The target is an HTH MerR-type domain-containing protein, with a helix-turn-helix fold of a kind commonly used to bind DNA. The binder is an 87-residue minibinder.

Target sequence: MAAVPDLRPLEEVAQLVGVHPTTIRYYLRKGWITRHRKPPLVRWQPVDLDEVIELRRRAGLDQPKSRS

Starting binder sequence: GEEEDDEEDRAEIERTFPSPALRASALDDLDNFREHERVARKSGSPVRRLGRAFADIVAAVRLGNGDEVARPIARILRRRLERFAAQ

The site on the target includes a helix bearing T22, T23, Y26, Y27, R29 and K30, flanked by H20 and W32 in loops. Another helix contributes L55, R56, R58 and A59, followed by L61 in a loop. The binder meets this mix of basic, polar and hydrophobic groups with its second and third helices.

All structures and outcomes here are computed rather than measured, so real binding may differ. Each candidate is made from and compared with the reference, the best design so far, which is initially the starting sequence.

## Candidate 1

Two mutations, N to E at position 32 and L to H at position 63, sharply reduce predicted binding. In the reference, N32 on helix 2 rests against target Y26, and L63 on helix 3 lies against target R58 and A59. The candidate has no reliable placement on the target. Adding a charge beside an aromatic ring or making a hydrophobic contact polar could each be costly, but the effects cannot be separated.

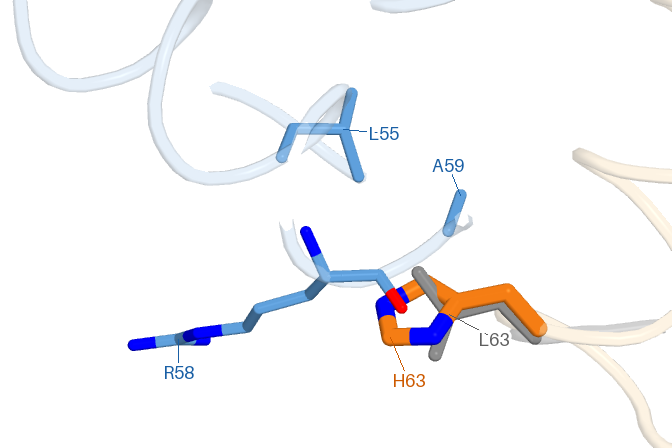
L to H at position 63 near target L55, R58 and A59, with the old side chain gray, the new one orange and target residues blue. Here and below, any dashes link polar atoms that lie close in one sampled model; the text follows the consensus of the predictions, so the two can differ.

## Candidate 2

With A to G at position 59, predicted affinity decreases greatly. The binder's A59, on helix 3, touches target L61, and without its methyl group no trustworthy complex emerges. Glycine probably both removes hydrophobic contact and loosens the helix.

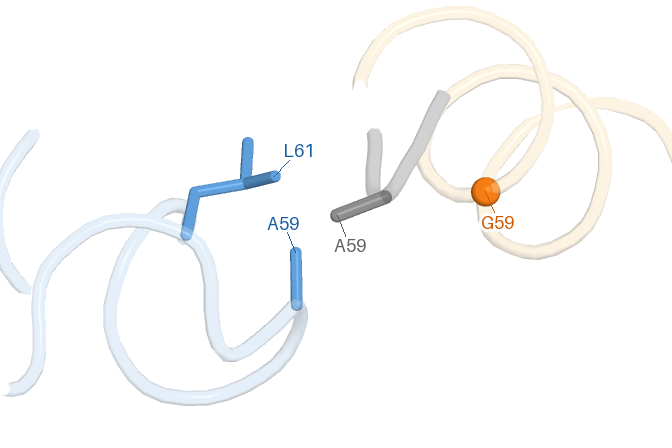
A to G at binder position 59, with target A59 and L61.

## Candidate 3

L to R at position 63 is expected to reduce affinity severely. The leucine's packing against target R58 and A59 gives way to an uncertain binding mode. A likely reason is that arginine brings positive charge to an already basic patch while giving up a compact hydrophobic surface.

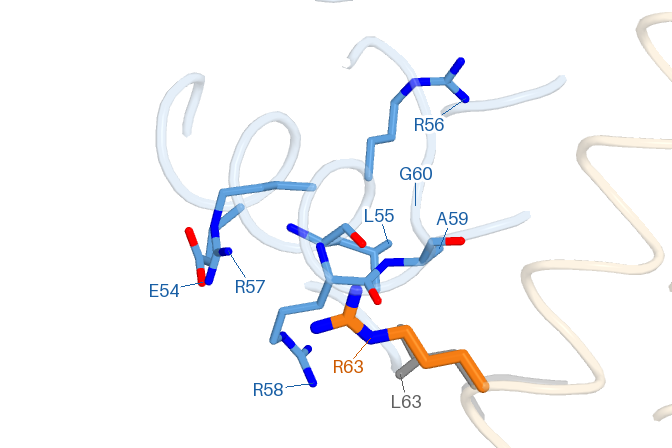
L to R at position 63, overlaid on the reference pose beside target R56, R58 and A59.

## Candidate 4

Computed binding goes far down with A to D at position 60. The binder's A60, on helix 3, sits against target W32, and the aspartate variant finds no convincing fit. Burying a carboxylate beside a tryptophan probably costs too much in lost hydration.

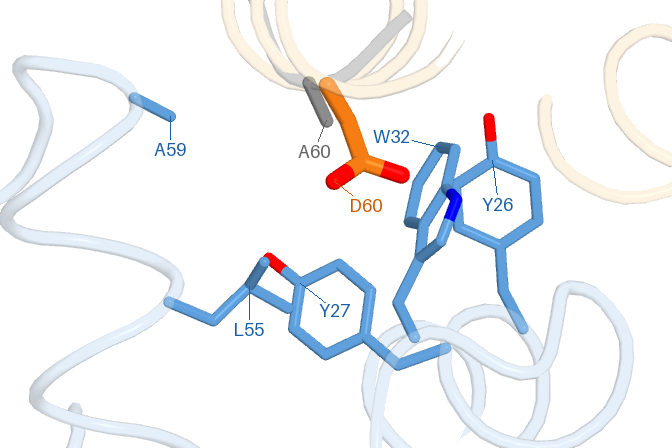
A to D at position 60, overlaid on the reference pose among target Y27, W32, L55 and A59.

## Candidate 5

After D to T at position 56, the binder is predicted to bind much more weakly. Its D56, on helix 3, forms a salt bridge with target R56 and touches target L61. Neutral threonine cannot supply that charge pairing, which may be why the complex becomes poorly defined.

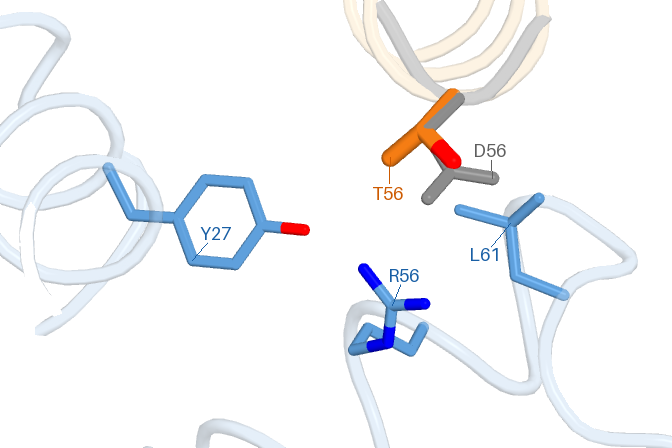
D to T at position 56, overlaid on the reference pose near target Y27, R56 and L61.

## Candidate 6

Combining D to L at position 29 with L to I at position 63 greatly reduces predicted binding. The binder's D29, on helix 2, packs against and hydrogen bonds to target Y26, and makes a salt bridge with target K30. Leucine can form neither polar bond, while isoleucine changes the shape presented to target R58 and A59. Either could account for the unreliable pose.

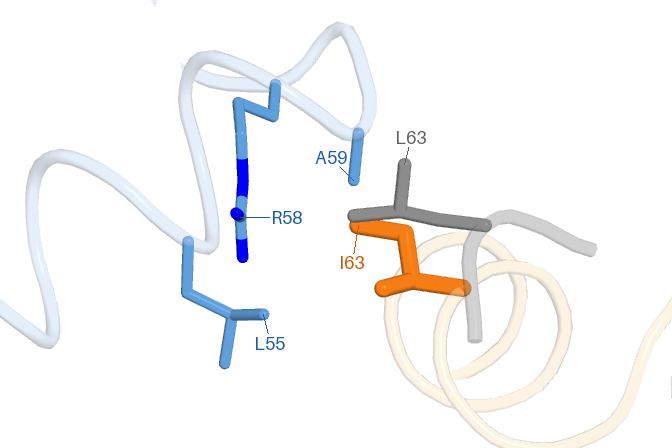
L to I at position 63, with target L55, R58 and A59.

## Candidate 7

N to M at position 32 and H to F at position 36 leave predicted binding essentially unchanged. On helix 2, M32 extends the asparagine's contact with target Y26 to T22 and T23. F36 keeps the histidine's contact with target T22 and adds H20, but loses the hydrogen bond to T23. Elsewhere, binder R52 hydrogen bonds to the backbone of target G18 while approaching the like-charged target R56. Gains and losses appear to cancel, and the starting design remains the reference.

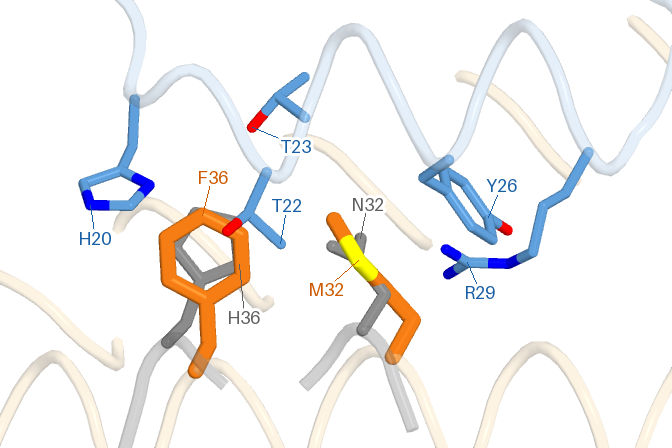
N to M at position 32 and H to F at position 36, with target H20, T22, T23 and Y26.

## Candidate 8

Predicted affinity decreases steeply with D to I at position 29 and I to L at position 57. Isoleucine cannot make the bonds from D29 to target Y26 and K30, and the candidate does not dock convincingly. Binder I57, on helix 3, only grazes Y26 in the reference, so position 29 is the likelier cause, although this pair does not isolate it.

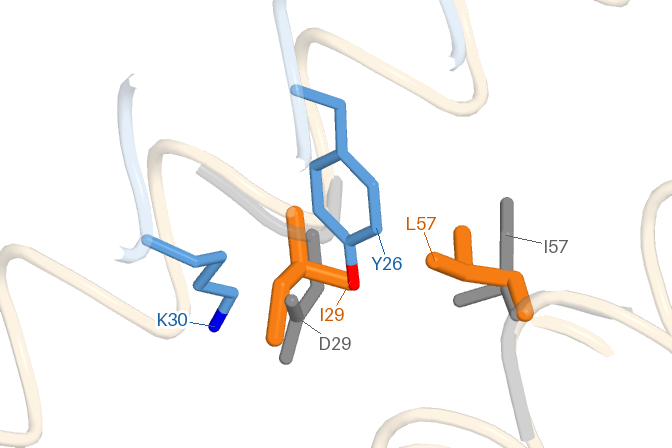
D to I at position 29 and I to L at position 57, overlaid on the reference pose near target Y26 and K30.

## Candidate 9

With A to M at position 60, predicted binding is improved. Where alanine touches only target W32, methionine also reaches target Y27, L55, R56 and A59. Its flexible, nonpolar side chain appears to fill a pocket between the target helices that alanine leaves largely empty. A hydrophobic pocket would also explain the result with aspartate. This candidate becomes the reference.

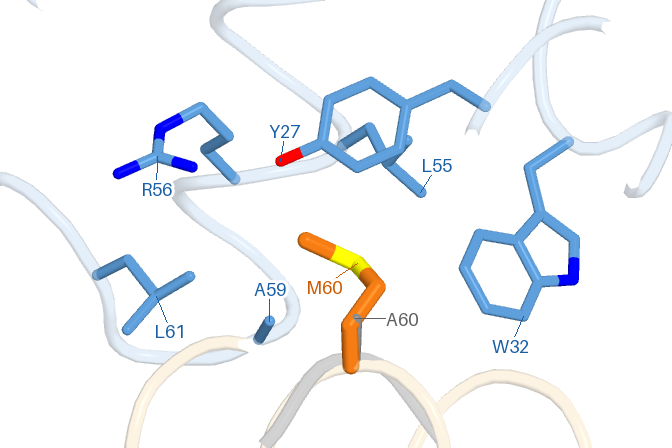
A to M at position 60, with target Y27, W32, L55, R56 and A59.

## Candidate 10

D to E at position 29 is expected to reduce affinity markedly. The charge is preserved, yet the well-defined complex, with D29 bonded to target Y26 and K30, is no longer recovered. The extra methylene probably moves the carboxylate out of the spot where it can serve both partners.

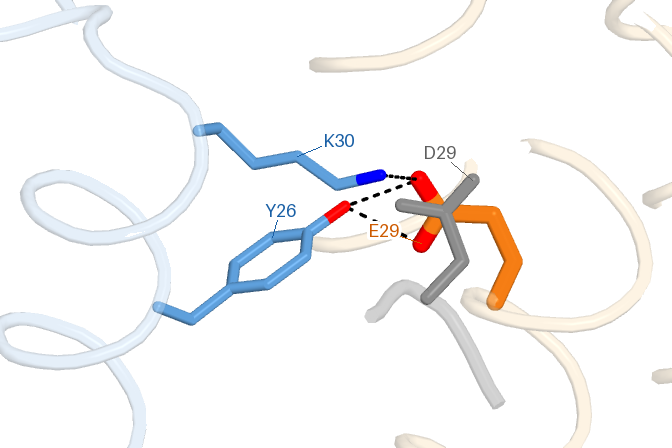
D to E at position 29, with target Y26 and K30.

## Candidate 11

Computed binding goes up with D to E at position 28. This helix 2 aspartate forms a salt bridge with target R29 in the starting design, but in the current reference it only brushes target Y26, R29 and K30. Glutamate packs against R29, and binder N65 gains a hydrogen bond to target K30. Extra reach seems useful here, unlike at position 29. The new reference carries E28 and M60.

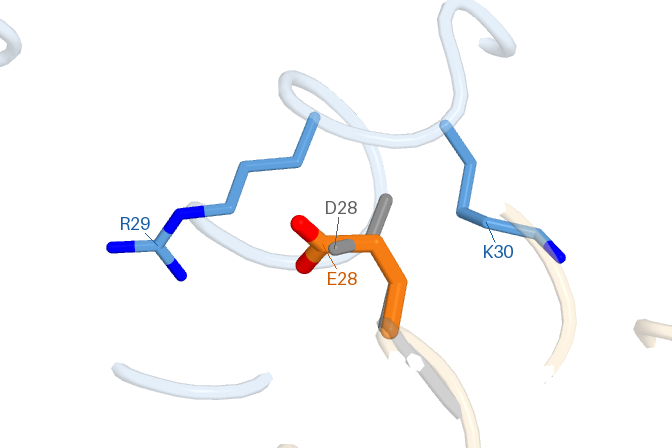
D to E at position 28, with target R29 and K30.

## Candidate 12

E to N at position 35 leaves predicted affinity about the same. Both residues lie against target T22 from helix 2, and asparagine adds a hydrogen bond to it. At what is probably an exposed edge, that bond may do little more than replace one with water. The reference keeps E35.

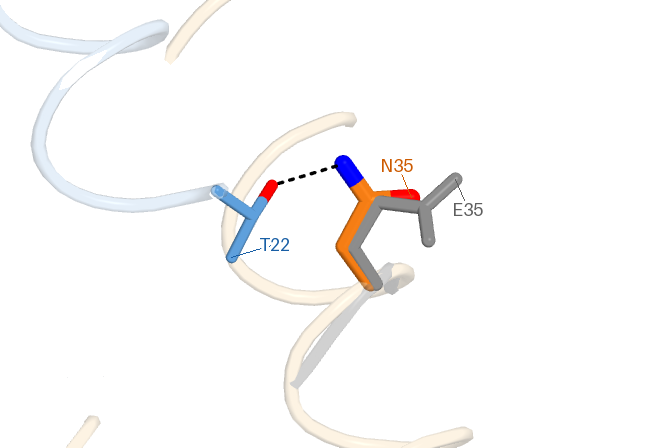
E to N at position 35, with target T22.

## Candidate 13

With E to D at position 28 and M to Q at position 60, the binder is predicted to bind far more weakly. The pose that sets E28 against target R29 and M60 in the pocket becomes uncertain. Candidate 9 docks well with D28 and differs only at position 60, which ties the loss of the pose to glutamine. It is close to methionine in size, so its polar amide is the probable problem.

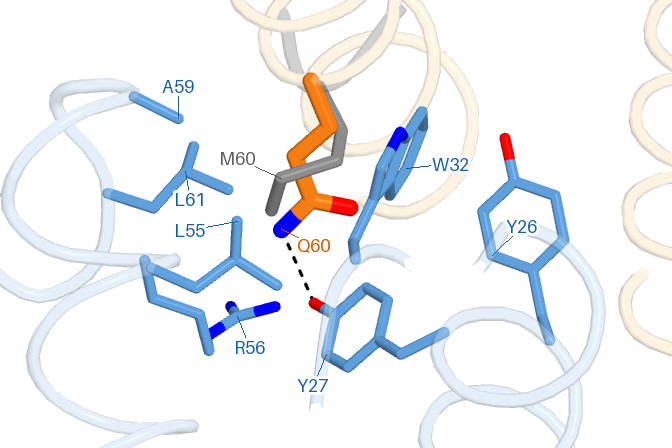
M to Q at position 60, with target Y27, W32, L55 and A59.

## Candidate 14

E to D at position 28 together with E to R at position 35 greatly reduces predicted binding. D28 trades packing on target R29 for a salt bridge, and R35 still touches target T22. Binder A59 regains contact with target L61, while binder N65 loses its bond to target K30. These shifts hardly explain so large a drop. Undoing E28 and reversing a charge near a basic target may both contribute.

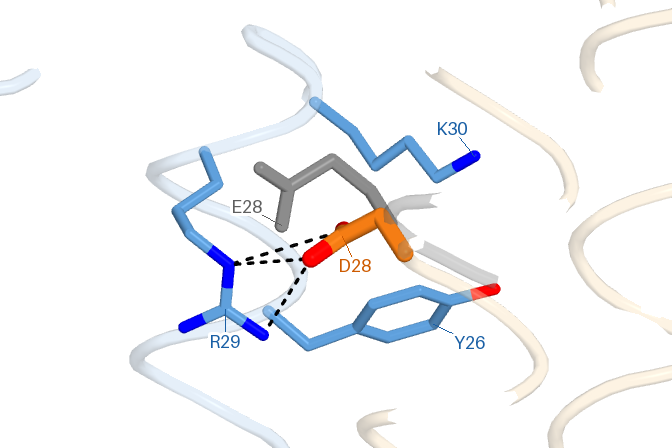
E to D at position 28, with target Y26, R29 and K30.

## Candidate 15

Computed binding goes down substantially with R to K at position 49 and V to G at position 61. Both are on helix 3. Neither residue at 49 holds a steady target contact, and position 61 goes from skimming target Y26 and W32 to skimming W32 alone. The contacts of binder E28 with target R29 and binder N65 with target K30 disappear, while binder A59 meets target L61. Glycine may destabilize the helix, but the contacts do not settle the cause.

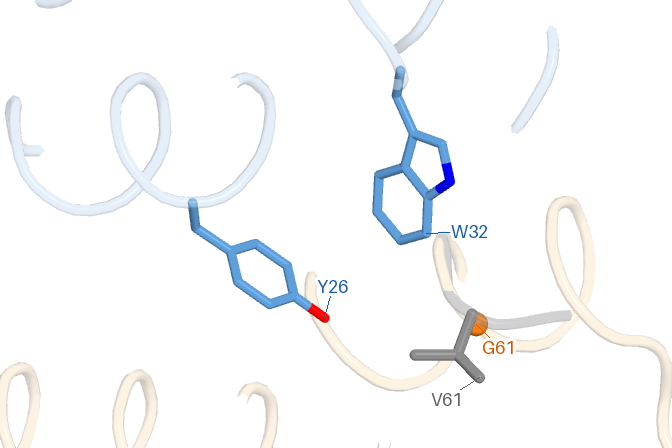
V to G at position 61, with target Y26 and W32.

## Candidate 16

D to Y at position 56 brings a large decrease in predicted affinity. Tyrosine cannot reproduce the salt bridge to target R56 and may crowd target L61, and no dependable pose results. With small threonine and large tyrosine both faring poorly, the missing negative charge is the simplest shared explanation.

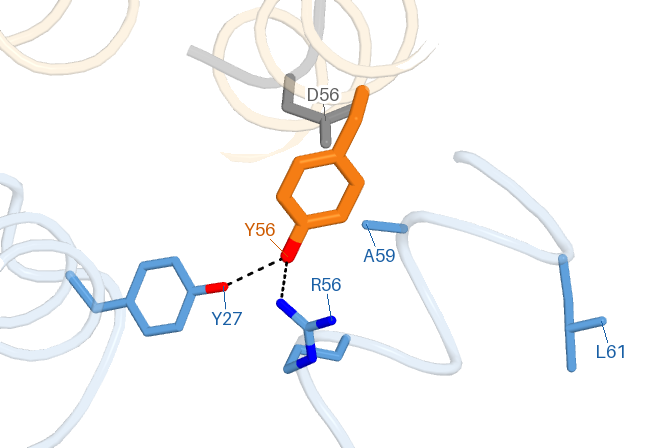
D to Y at position 56, with target Y27, R56 and L61.

## Candidate 17

G to S at position 1 and G to K at position 64 are together expected to enhance affinity. Position 1, in the terminal loop, has no lasting target contact either way. On helix 3, G64 scarcely reaches target W32, whereas K64 packs against it, despite lying near the like-charged target R58. Binder A59 gains contact with target L61, while binder E28 and N65 lose theirs with target R29 and K30. Lysine's aliphatic stem may cover the tryptophan and steady the helix, though neither mutation is tested alone. Both enter the reference.

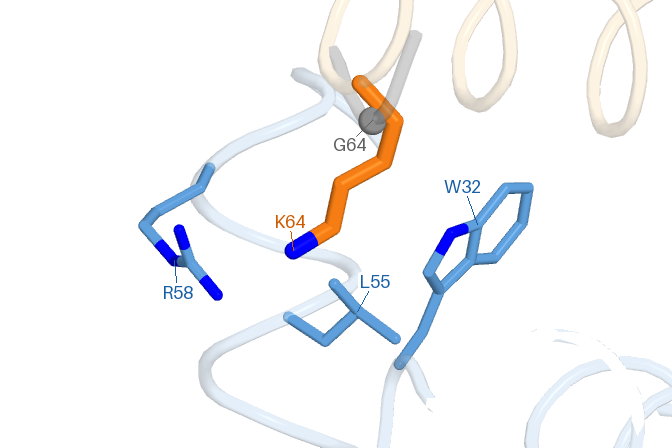
G to K at position 64, with target W32, L55 and R58.

## Candidate 18

Predicted binding is reduced by N to K at position 32. Lysine keeps the contact with target Y26, packs on T23 and hydrogen bonds to T22 and T23. Binder E28 also gains a salt bridge to target R29, E35 a hydrogen bond to T22, and V61 a contact with W32. However, binder H36 loses its hold on target T22 and T23, and binder D29 stops packing on Y26. The new bonds seem to displace more useful interactions, and the reference keeps N32.

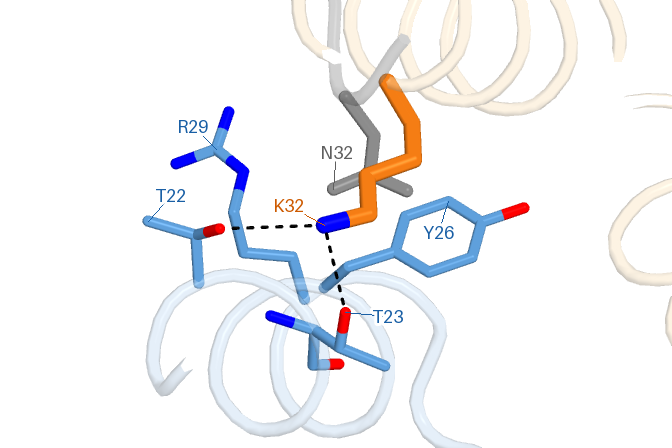
N to K at position 32, with target T22, T23, Y26 and R29.

## The resulting design

Candidate 17 is the best overall, carrying S1, E28, M60 and K64. It has a confidently modelled interface and is predicted to bind much more tightly than the starting design.

Final binder sequence: SEEEDDEEDRAEIERTFPSPALRASALEDLDNFREHERVARKSGSPVRRLGRAFADIVAMVRLKNGDEVARPIARILRRRLERFAAQ

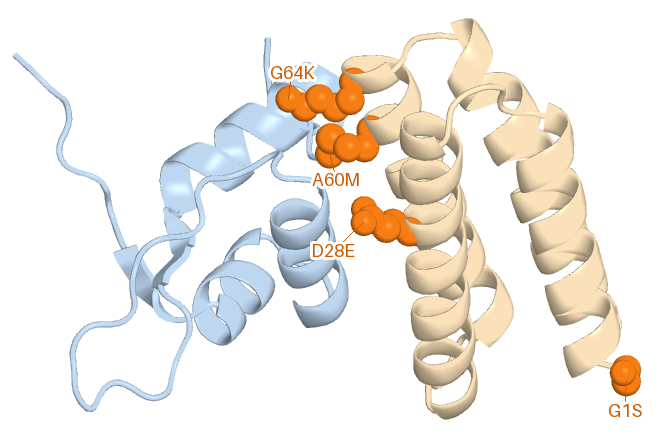
The final complex, with the target pale blue, the binder pale orange and side chains that differ from the start as orange spheres.

## What the target wants

On binder helix 3, the predictions favor a flexible hydrophobic side chain at position 60, with methionine filling the pocket around target Y27, W32, L55, R56 and A59. Around it, they favor alanine at 59 against target L61, leucine at 63 against target R58 and A59, and aspartate at 56 paired with target R56. Lysine at 64 can cover target W32, though its benefit is seen only alongside S1.

On helix 2, they favor aspartate specifically at 29, engaging target Y26 and K30, with binder S25 also hydrogen bonding to K30. Glutamate is preferred at 28, although its contact with target R29 does not persist in the final model. Binder N32, E35, H36 and V39 line the stretch from target H20 to Y26. This edge accepts asparagine at 35, or M32 with F36, without a predicted gain.

The predictions argue against polar residues at binder position 60, replacing either D29 or D56, glycine at 59, arginine at 63 and lysine at 32. Filling the hydrophobic pocket while preserving both acidic anchors is better supported than adding hydrogen bonds at the rim.